# Nanobody replacements against a DUF3024 domain-containing protein

The target is a DUF3024 domain-containing protein from Acidiferrobacter, and the binder is a nanobody; residues are numbered sequentially along each chain.

Target sequence: MNDLVAPPIHPNDVDRRRILRLLKNRRRYRYVTPTVLPGPEGYIVRSPCCSRTVDSAGGVIDVAWLRFRSGHNVWHLYRRDHITDAWVIQSAQPSLAEAVAELNDDPARVYWA

Starting nanobody: QVQLQESGGGLVQAGGSLRLSCAASGNISGIIGMGWYRQAPGKEREFVAGIEPLGFTDYADSVKGRFTISRDNAKNTVYLQMNSLKPEDTAVYYCAVVKLVLTGRPHLEYYWGQGTQVTVSS

The predicted pose of the binder on its target:
Amino acid sequence: MNDLVAPPIHPNDVDRRRILRLLKNRRRYRYVTPTVLPGPEGYIVRSPCCSRTVDSAGGVIDVAWLRFRSGHNVWHLYRRDHITDAWVIQSAQPSLAEAVAELNDDPARVYWA
Amino acid sequence: QVQLQESGGGLVQAGGSLRLSCAASGNISGIIGMGWYRQAPGKEREFVAGIEPLGFTDYADSVKGRFTISRDNAKNTVYLQMNSLKPEDTAVYYCAVVKLVLTGRPHLEYYWGQGTQVTVSS
């Protein structure tokens, strides 16, 4: 669980910027500008909120956490559950590009609200 | 911020069983997981078991097959069923909650219970 021998390879600025570029391929909500922050072992995606039920003030919401799990070289994609206010793993993907593609497509409509 | 209430520790003979409980309350926003750590005298605190909201679990190698972590989502309570206990399982067991905190630089924060003693006699 805890690897003290080597520093984590994520986050880094190169991949943060790559995620920003990849997010331009979103299926929906192209009129908003998301942000990508460094986060633990990965990246946090935030966006202006489009749903008043999630944020009645219309502010910025947490959309996703992309977390790299070095033990199996997989990306865990977490959604924010706004009812329980928890981070919930939604899928595991073999690459960053595939994780962002799921985030862009959002087939279950669970990330972008 | 997060309040943790532990129970279930005690003295048990080798081969026996105990069940630990930990209820979380207070500010539960941002929780990504709950679990158990333990610390034996003269040793560092070590991971025992963890559970995430959709039921993903993880165990230390030394307890796999003997310990089972479970969660009651309605009560925000995590349980550790400890079977086939050995004297080397003797330790203070700490409930832990891990939150992803987004104020400032996003990071993980650990919240700890007071600990409950488990003693396994030969």

Every structure here is a computed model, and every change in binding is a prediction, not a measurement.

## E52Y/L100F

Will the target be bound less tightly after E52Y/L100F? Yes, less tightly, according to the prediction, so the starting design remains the reference. Leu100, in the binder's CDR3 loop, packs against the target's Pro40, Trp65 and Trp87. Glu52, in CDR2, only brushes Arg67, Tyr78 and Ile89. With both replacements in place, the model finds no pose it can trust, so there are no new contacts to read. Phe100 is still nonpolar but larger, and may not fit where leucine did. Tyr52 arrives at the same time, so the blame cannot be assigned.

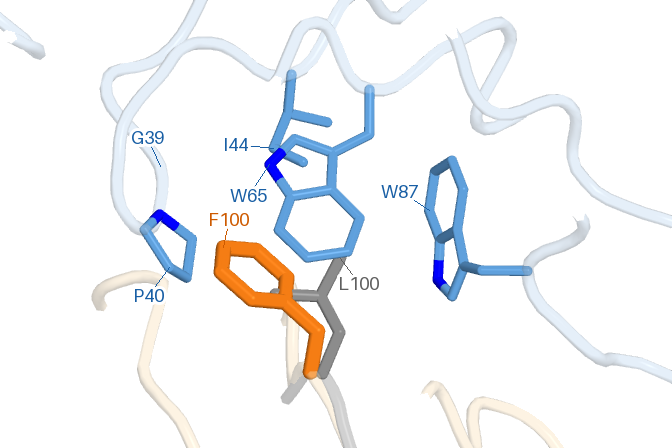
Close-up of L100F, with the variant laid onto the earlier design's pose: old side chain gray, new one orange, and target residues Pro40, Ile44, Trp65 and Trp87 among those in blue. Dashes in these pictures mark polar contacts in a single prediction; a bond that most other predictions lack is treated as absent in the text.

## G30R

Does G30R sacrifice binding strength? Yes, some strength is predicted to be lost, and the reference does not change. Gly30 sits in the binder's CDR1 and has no side chain. What it offers the target is a hydrogen bond between its own backbone and that of Asp85. Once arginine takes its place, the modelled pose is no longer reliable. Arginine's opposite charge might seem to suit Asp85, but its bulk may be hard to house where glycine needed almost no room. This replacement is made alone, so the predicted loss belongs to it.

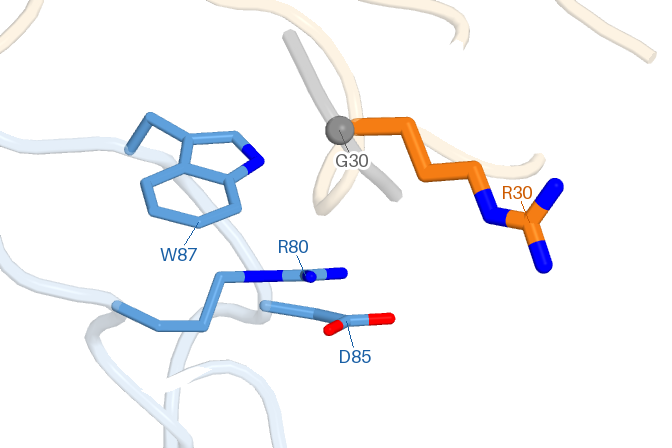
Close-up of G30R, with the variant laid onto the earlier design's pose, beside target residues Arg80, Asp85 and Trp87.

## S29A/F56Y

What would you expect if S29A/F56Y were applied to the binder and then tested against the target? Expect stronger binding, probably; this design becomes the reference. In CDR1, Ser29 packs on the target's Asp85, while Ala29 merely grazes Ala86. In CDR2, Phe56 packs on Ile89, whereas Tyr56 lies against His72, Val74 and His76. Ile32 gives up its packing on Trp87. Tyrosine is aromatic but carries a polar hydroxyl, which may suit a patch that mixes histidines with a valine. The two replacements come together, so the predicted gain cannot be credited to either.

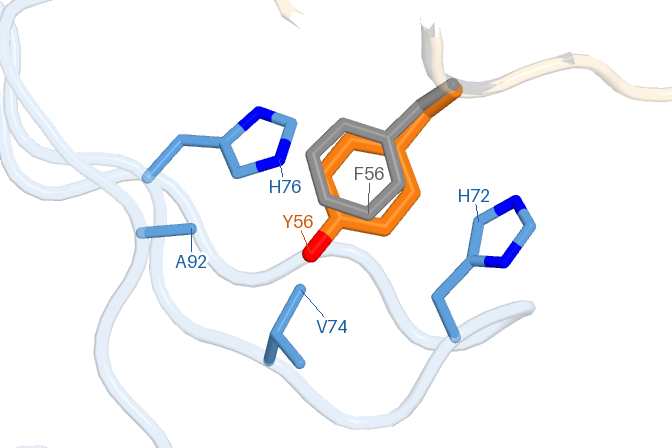
Close-up of F56Y, with the old binder laid onto the new pose, showing target residues His72, Val74, His76 and Ala92.

## L102M

Will the target be bound less tightly after L102M? No, much more tightly, by prediction, and the reference now carries Met102. In the binder's CDR3, Leu102 packs on the target's Ile44, Asp62 and Trp87. Met102 keeps Ile44 and Trp87 but drops Asp62. Elsewhere, Leu54 in CDR2 picks up packing on Ala92. Methionine is nonpolar like leucine but more flexible, which may help it settle against the isoleucine and tryptophan. Even so, the listed contacts hardly account for so large a predicted gain.

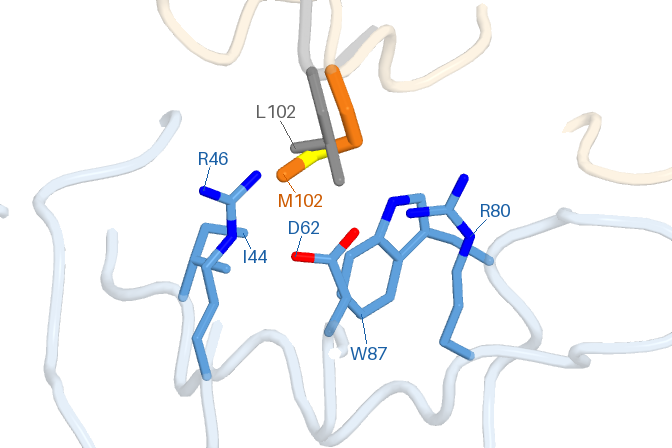
Close-up of L102M with target residues Ile44, Arg46, Asp62, Arg80 and Trp87.

## L100E/L108F

Does L100E/L108F sacrifice binding strength? Yes, a great deal of it, the prediction says, and the reference stays put. Both positions are in CDR3. Leu100 packs on the target's Pro40, Trp65 and Trp87, and Leu108 shares the first two of those neighbors. With Glu100 and Phe108 the model offers no dependable pose. A negative charge is poorly suited to a greasy surface of proline and tryptophan, which probably contributes. Phe108 keeps the nonpolar character but is larger, and its own share of the loss is unknown.

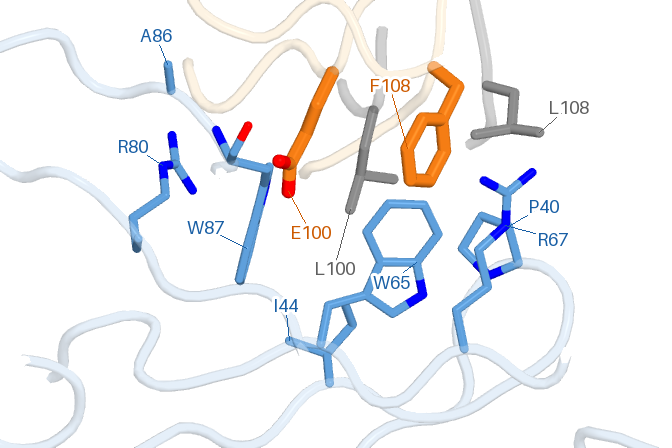
Close-up of L100E and L108F, with the variant laid onto the earlier design's pose, near target residues Pro40, Ile44, Trp65 and Trp87.

## L54V/D58R

What would you expect if L54V/D58R were applied to the binder and then tested against the target? Expect much weaker binding, likely; the reference is kept. Leu54, in CDR2, packs on the target's Ile89 and Ala92, and the shorter Val54 holds only Ile89. Asp58, also in CDR2, lightly touches His72. Arg58 instead packs on Asn2 and forms a salt bridge with Asp3. Meanwhile Pro53 loses its packing on Ile89, and the backbone of Thr57 loses its hydrogen bond to His72. The new salt bridge apparently does not make up for these losses, though the separate effects of the two replacements remain unknown.

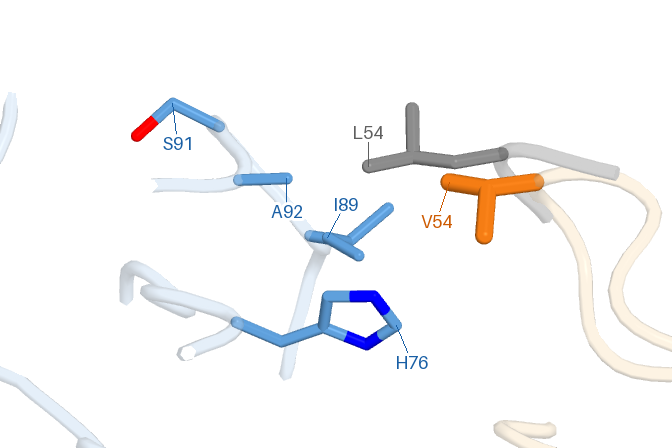
Close-up of L54V with target residues His76, Ile89, Ser91 and Ala92.

## L54N/L108I

Will the target be bound less tightly after L54N/L108I? Yes, far less tightly, if the prediction holds, so the reference is unchanged. In CDR2, Leu54 packs on the target's Ile89 and Ala92, while Asn54 has only slight contact with Arg67 and Arg69. In CDR3, Leu108 packs on Pro40 and Trp65, while Ile108 lands on Ile89, Gln90 and Ser91. The whole binder sits differently in this model, so the contacts cannot be compared one for one. Asparagine is polar, and likely a poor substitute for leucine beside isoleucine and alanine.

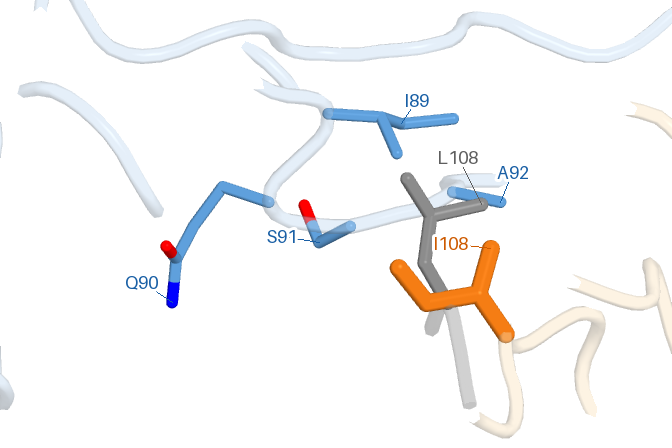
Close-up of L108I, with the old binder laid onto the new pose, showing target residues Ile89, Gln90, Ser91 and Ala92.

## G30Q/L100S

Does G30Q/L100S sacrifice binding strength? Yes, a large share is predicted to go, and the reference holds. In the reference, Gly30 of CDR1 just touches the target's Ala86 and Trp87, and Leu100 of CDR3 packs on Pro40, Trp65 and Trp87. Neither Gln30 nor Ser100 can be placed with confidence. Serine is small and polar, so it probably cannot replace leucine's nonpolar bulk between the tryptophans and the proline. Gln30 also puts a side chain where there was none, and the design does not separate the two effects.

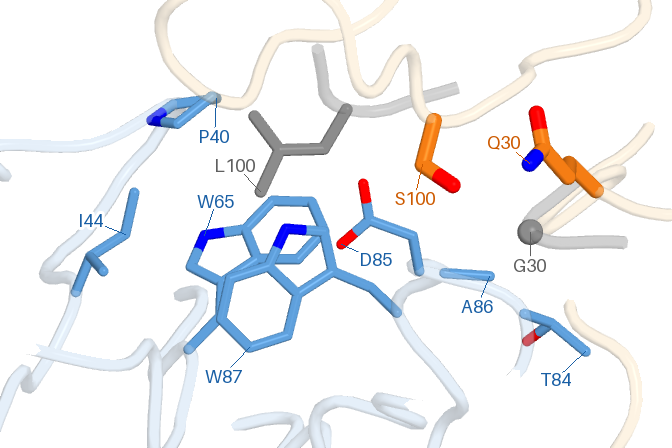
Close-up of L100S and G30Q with target residues Pro40, Trp65, Asp85, Ala86 and Trp87.

## E52D

What would you expect if E52D were applied to the binder and then tested against the target? Expect roughly unchanged binding, as modelled; the replacement is not carried forward. In the reference, Glu52 of CDR2 forms salt bridges with the target's Arg67 and Arg69. Asp52 keeps only the one with Arg69, but Asp58, nearby in the same loop, gains a salt bridge with Arg69. Aspartate has the same negative charge on a shorter side chain, so one lost pairing and one gained may roughly cancel.

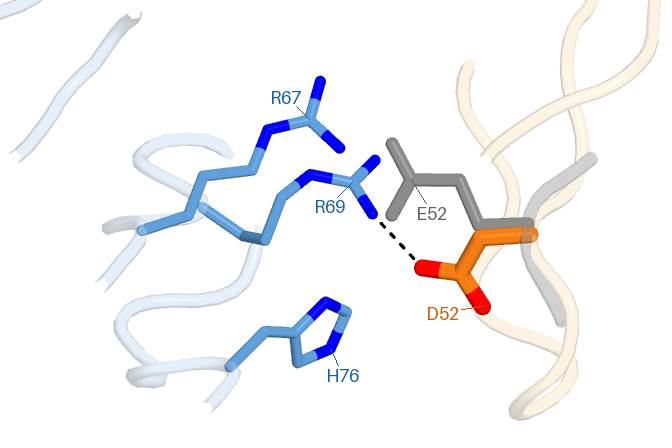
Close-up of E52D with target residues Arg67, Arg69 and His76.

## Y56S/L100H

Will the target be bound less tightly after Y56S/L100H? Yes, much less tightly, the model predicts, and the reference stands. Tyr56 of CDR2 packs on the target's His72, Val74 and His76, and Leu100 of CDR3 on Pro40, Trp65 and Trp87. The variant has no trustworthy pose to show what Ser56 or His100 would do. Serine lacks an aromatic ring to lay against the first patch, and histidine is more polar than leucine, so each may cost something. Which costs more is not shown.

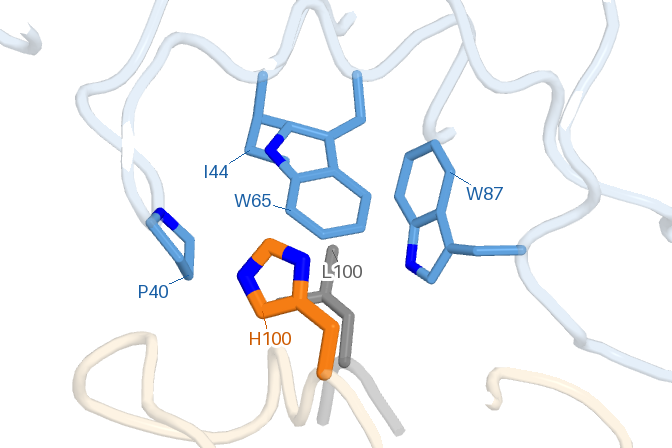
Close-up of L100H, with the variant laid onto the earlier design's pose, beside target residues Pro40, Ile44, Trp65 and Trp87.

## I32V/E52D

Does I32V/E52D sacrifice binding strength? No, strength is predicted to improve, and this design becomes the reference. In CDR1, Ile32 packs on the target's Trp65 and Tyr78. Val32 keeps both and adds a hydrogen bond from its backbone to Arg67. In CDR2, Asp52 packs on Arg69 and holds a salt bridge with it, while Glu52's bridge to Arg67 is gone. Asp58 gains a salt bridge with Arg69, and Leu54 gains packing on His76. E52D alone left predicted binding about level, so the gain probably depends on I32V, by itself or in combination. Valine's smaller size may let the loop sit a little closer.

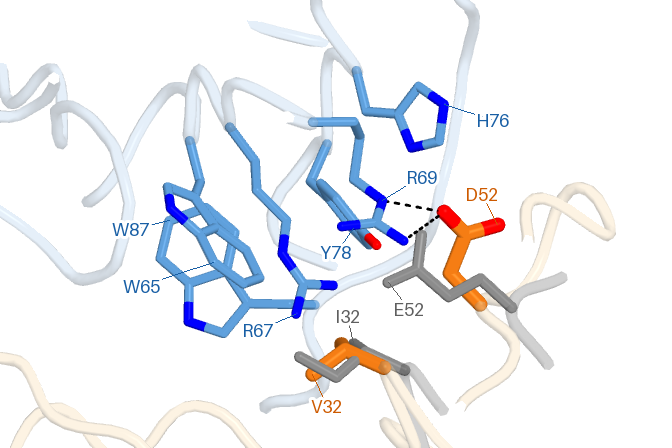
Close-up of I32V and E52D with target residues Trp65, Arg67, Arg69, His76 and Tyr78.

## V32I/P53W

What would you expect if V32I/P53W were applied to the binder and then tested against the target? Expect weaker binding, likely, with the reference retained. Ile32 still packs on the target's Trp65 and Tyr78, but the backbone hydrogen bond to Arg67 disappears. In CDR2, Pro53 packs on Ile89, and Trp53 scarcely meets it. Around them, Leu54 trades His76 for Ser91, Tyr56 adds Ala92, and Asp58 gains a hydrogen bond to His72. These additions do not rescue the prediction. Tryptophan may simply be too large for proline's place, but V32I could share the cost.

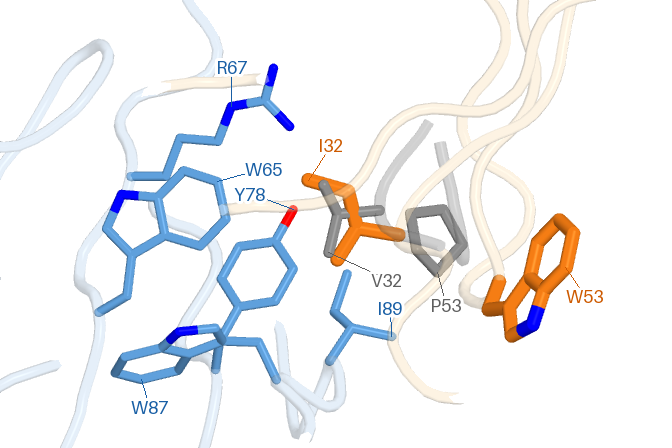
Close-up of V32I and P53W with target residues Trp65, Arg67, Tyr78, Trp87 and Ile89.

## V32I/M102P

Will the target be bound less tightly after V32I/M102P? Yes, less tightly, on the model's estimate, so the reference survives. This time Ile32 keeps everything Val32 had: packing on the target's Trp65 and Tyr78, and the backbone hydrogen bond to Arg67. The visible change is in CDR3, where Met102 packs on Ile44 and Trp87 but Pro102 packs on Arg80 instead. Leu108 also loses its packing on Trp65. Proline is shorter and more rigid than methionine, which may be why the nonpolar contacts go. The contacts point toward M102P, without proving it.

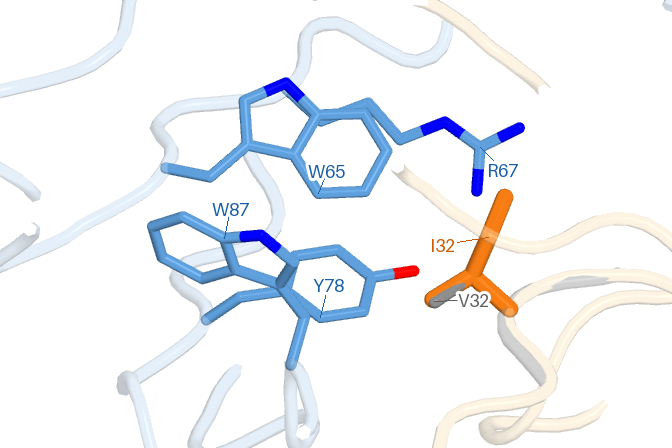
Close-up of V32I with target residues Trp65, Arg67, Tyr78 and Trp87.

## P53V/L54Y

Does P53V/L54Y sacrifice binding strength? Yes, a large amount, by prediction, and the reference is kept. Yet the two CDR2 replacements look well connected. Val53 packs on the target's Tyr78 and Ile89. Tyr54 keeps His76, Ile89 and Ala92, adds Ser91, and its side chain hydrogen-bonds to the backbone of Ala92. Tyr37 and Phe47 of the binder also reach the target's first two residues. Against that, Val32's backbone loses its hydrogen bond to Arg67, and Asp58 loses its salt bridge with Arg69. Those losses may matter, but the contacts do not really explain so large a predicted drop.

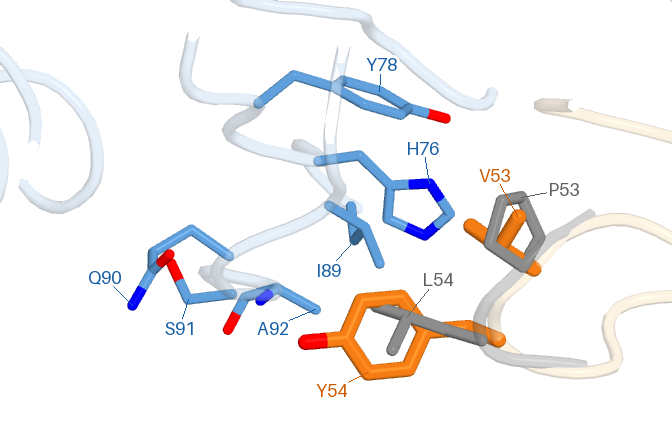
Close-up of L54Y and P53V with target residues His76, Tyr78, Ile89, Ser91 and Ala92.

## G30R/L100D

What would you expect if G30R/L100D were applied to the binder and then tested against the target? Expect far weaker binding, in all likelihood; the reference remains. Gly30 in CDR1 lightly touches the target's Ala86 and Trp87, while Leu100 in CDR3 packs on Pro40, Trp65 and Trp87. No credible pose emerges for Arg30 and Asp100. G30R was already predicted to weaken the starting design on its own. Asp100 probably adds to the harm by setting a charge against a nonpolar surface, though its separate effect is untested.

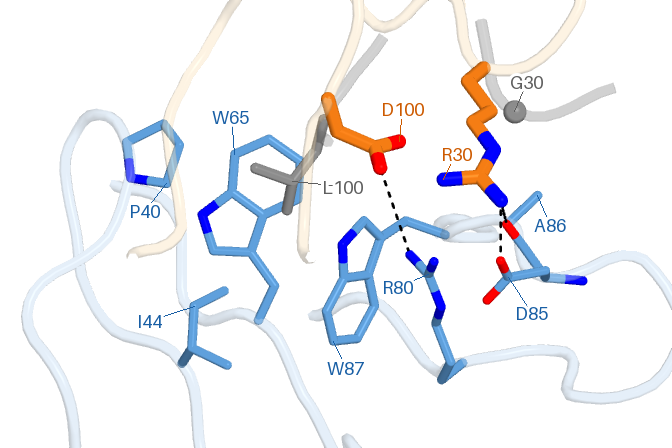
Close-up of L100D and G30R with target residues Pro40, Trp65, Asp85, Ala86 and Trp87.

## H107R

Will the target be bound less tightly after H107R? No, about equally tightly, by prediction, and the replacement is not adopted. His107, in CDR3, makes only slight contact with the target's Pro40, and Arg107 does the same. A side chain that contributes so little can probably be exchanged without much consequence, even for a longer, charged one.

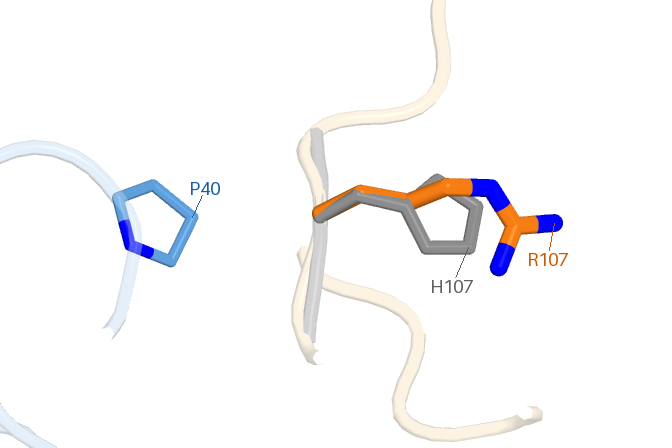
Close-up of H107R with target residue Pro40.

## The resulting design

Which design is predicted to bind best? It is the one carrying S29A/I32V/E52D/F56Y/L102M, predicted to bind far more tightly than the starting nanobody.

Final nanobody: QVQLQESGGGLVQAGGSLRLSCAASGNIAGIVGMGWYRQAPGKEREFVAGIDPLGYTDYADSVKGRFTISRDNAKNTVYLQMNSLKPEDTAVYYCAVVKLVMTGRPHLEYYWGQGTQVTVSS

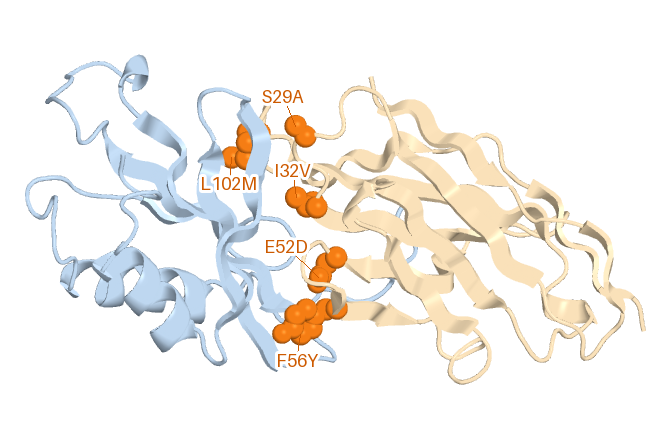
The whole final complex, target pale blue and binder pale orange, with the side chains that differ from the start as orange spheres.

## What does this target want from a binder?

The predictions favor a nonpolar CDR3 centered on Leu100, against the target's Pro40, Trp65 and Trp87. Phenylalanine, glutamate, serine, histidine and aspartate there all coincided with predicted losses, though always beside a second replacement. Leu108 supports the same surface, and neither phenylalanine nor isoleucine served in its place, again in pairs. Position 102 favors a flexible nonpolar side chain facing Ile44 and Trp87: methionine clearly over leucine, and probably over proline.

In CDR2, an acid at position 52 suits Arg67 and Arg69, with glutamate and aspartate about equal when exchanged alone. Asp58 can also pair with Arg69. Leucine at 54 is favored beside Ile89 and Ala92; valine, asparagine and tyrosine all appeared in weaker designs. Pro53 seems worth keeping, and Tyr56 suits His72, Val74 and His76, but the evidence for both comes from paired replacements.

In CDR1, valine at 32 looks preferable to isoleucine, and glycine at 30 is best left without a side chain. What the predictions advise against is charge or polarity facing the tryptophans, bulk at position 30, and trusting a longer list of contacts to mean tighter binding.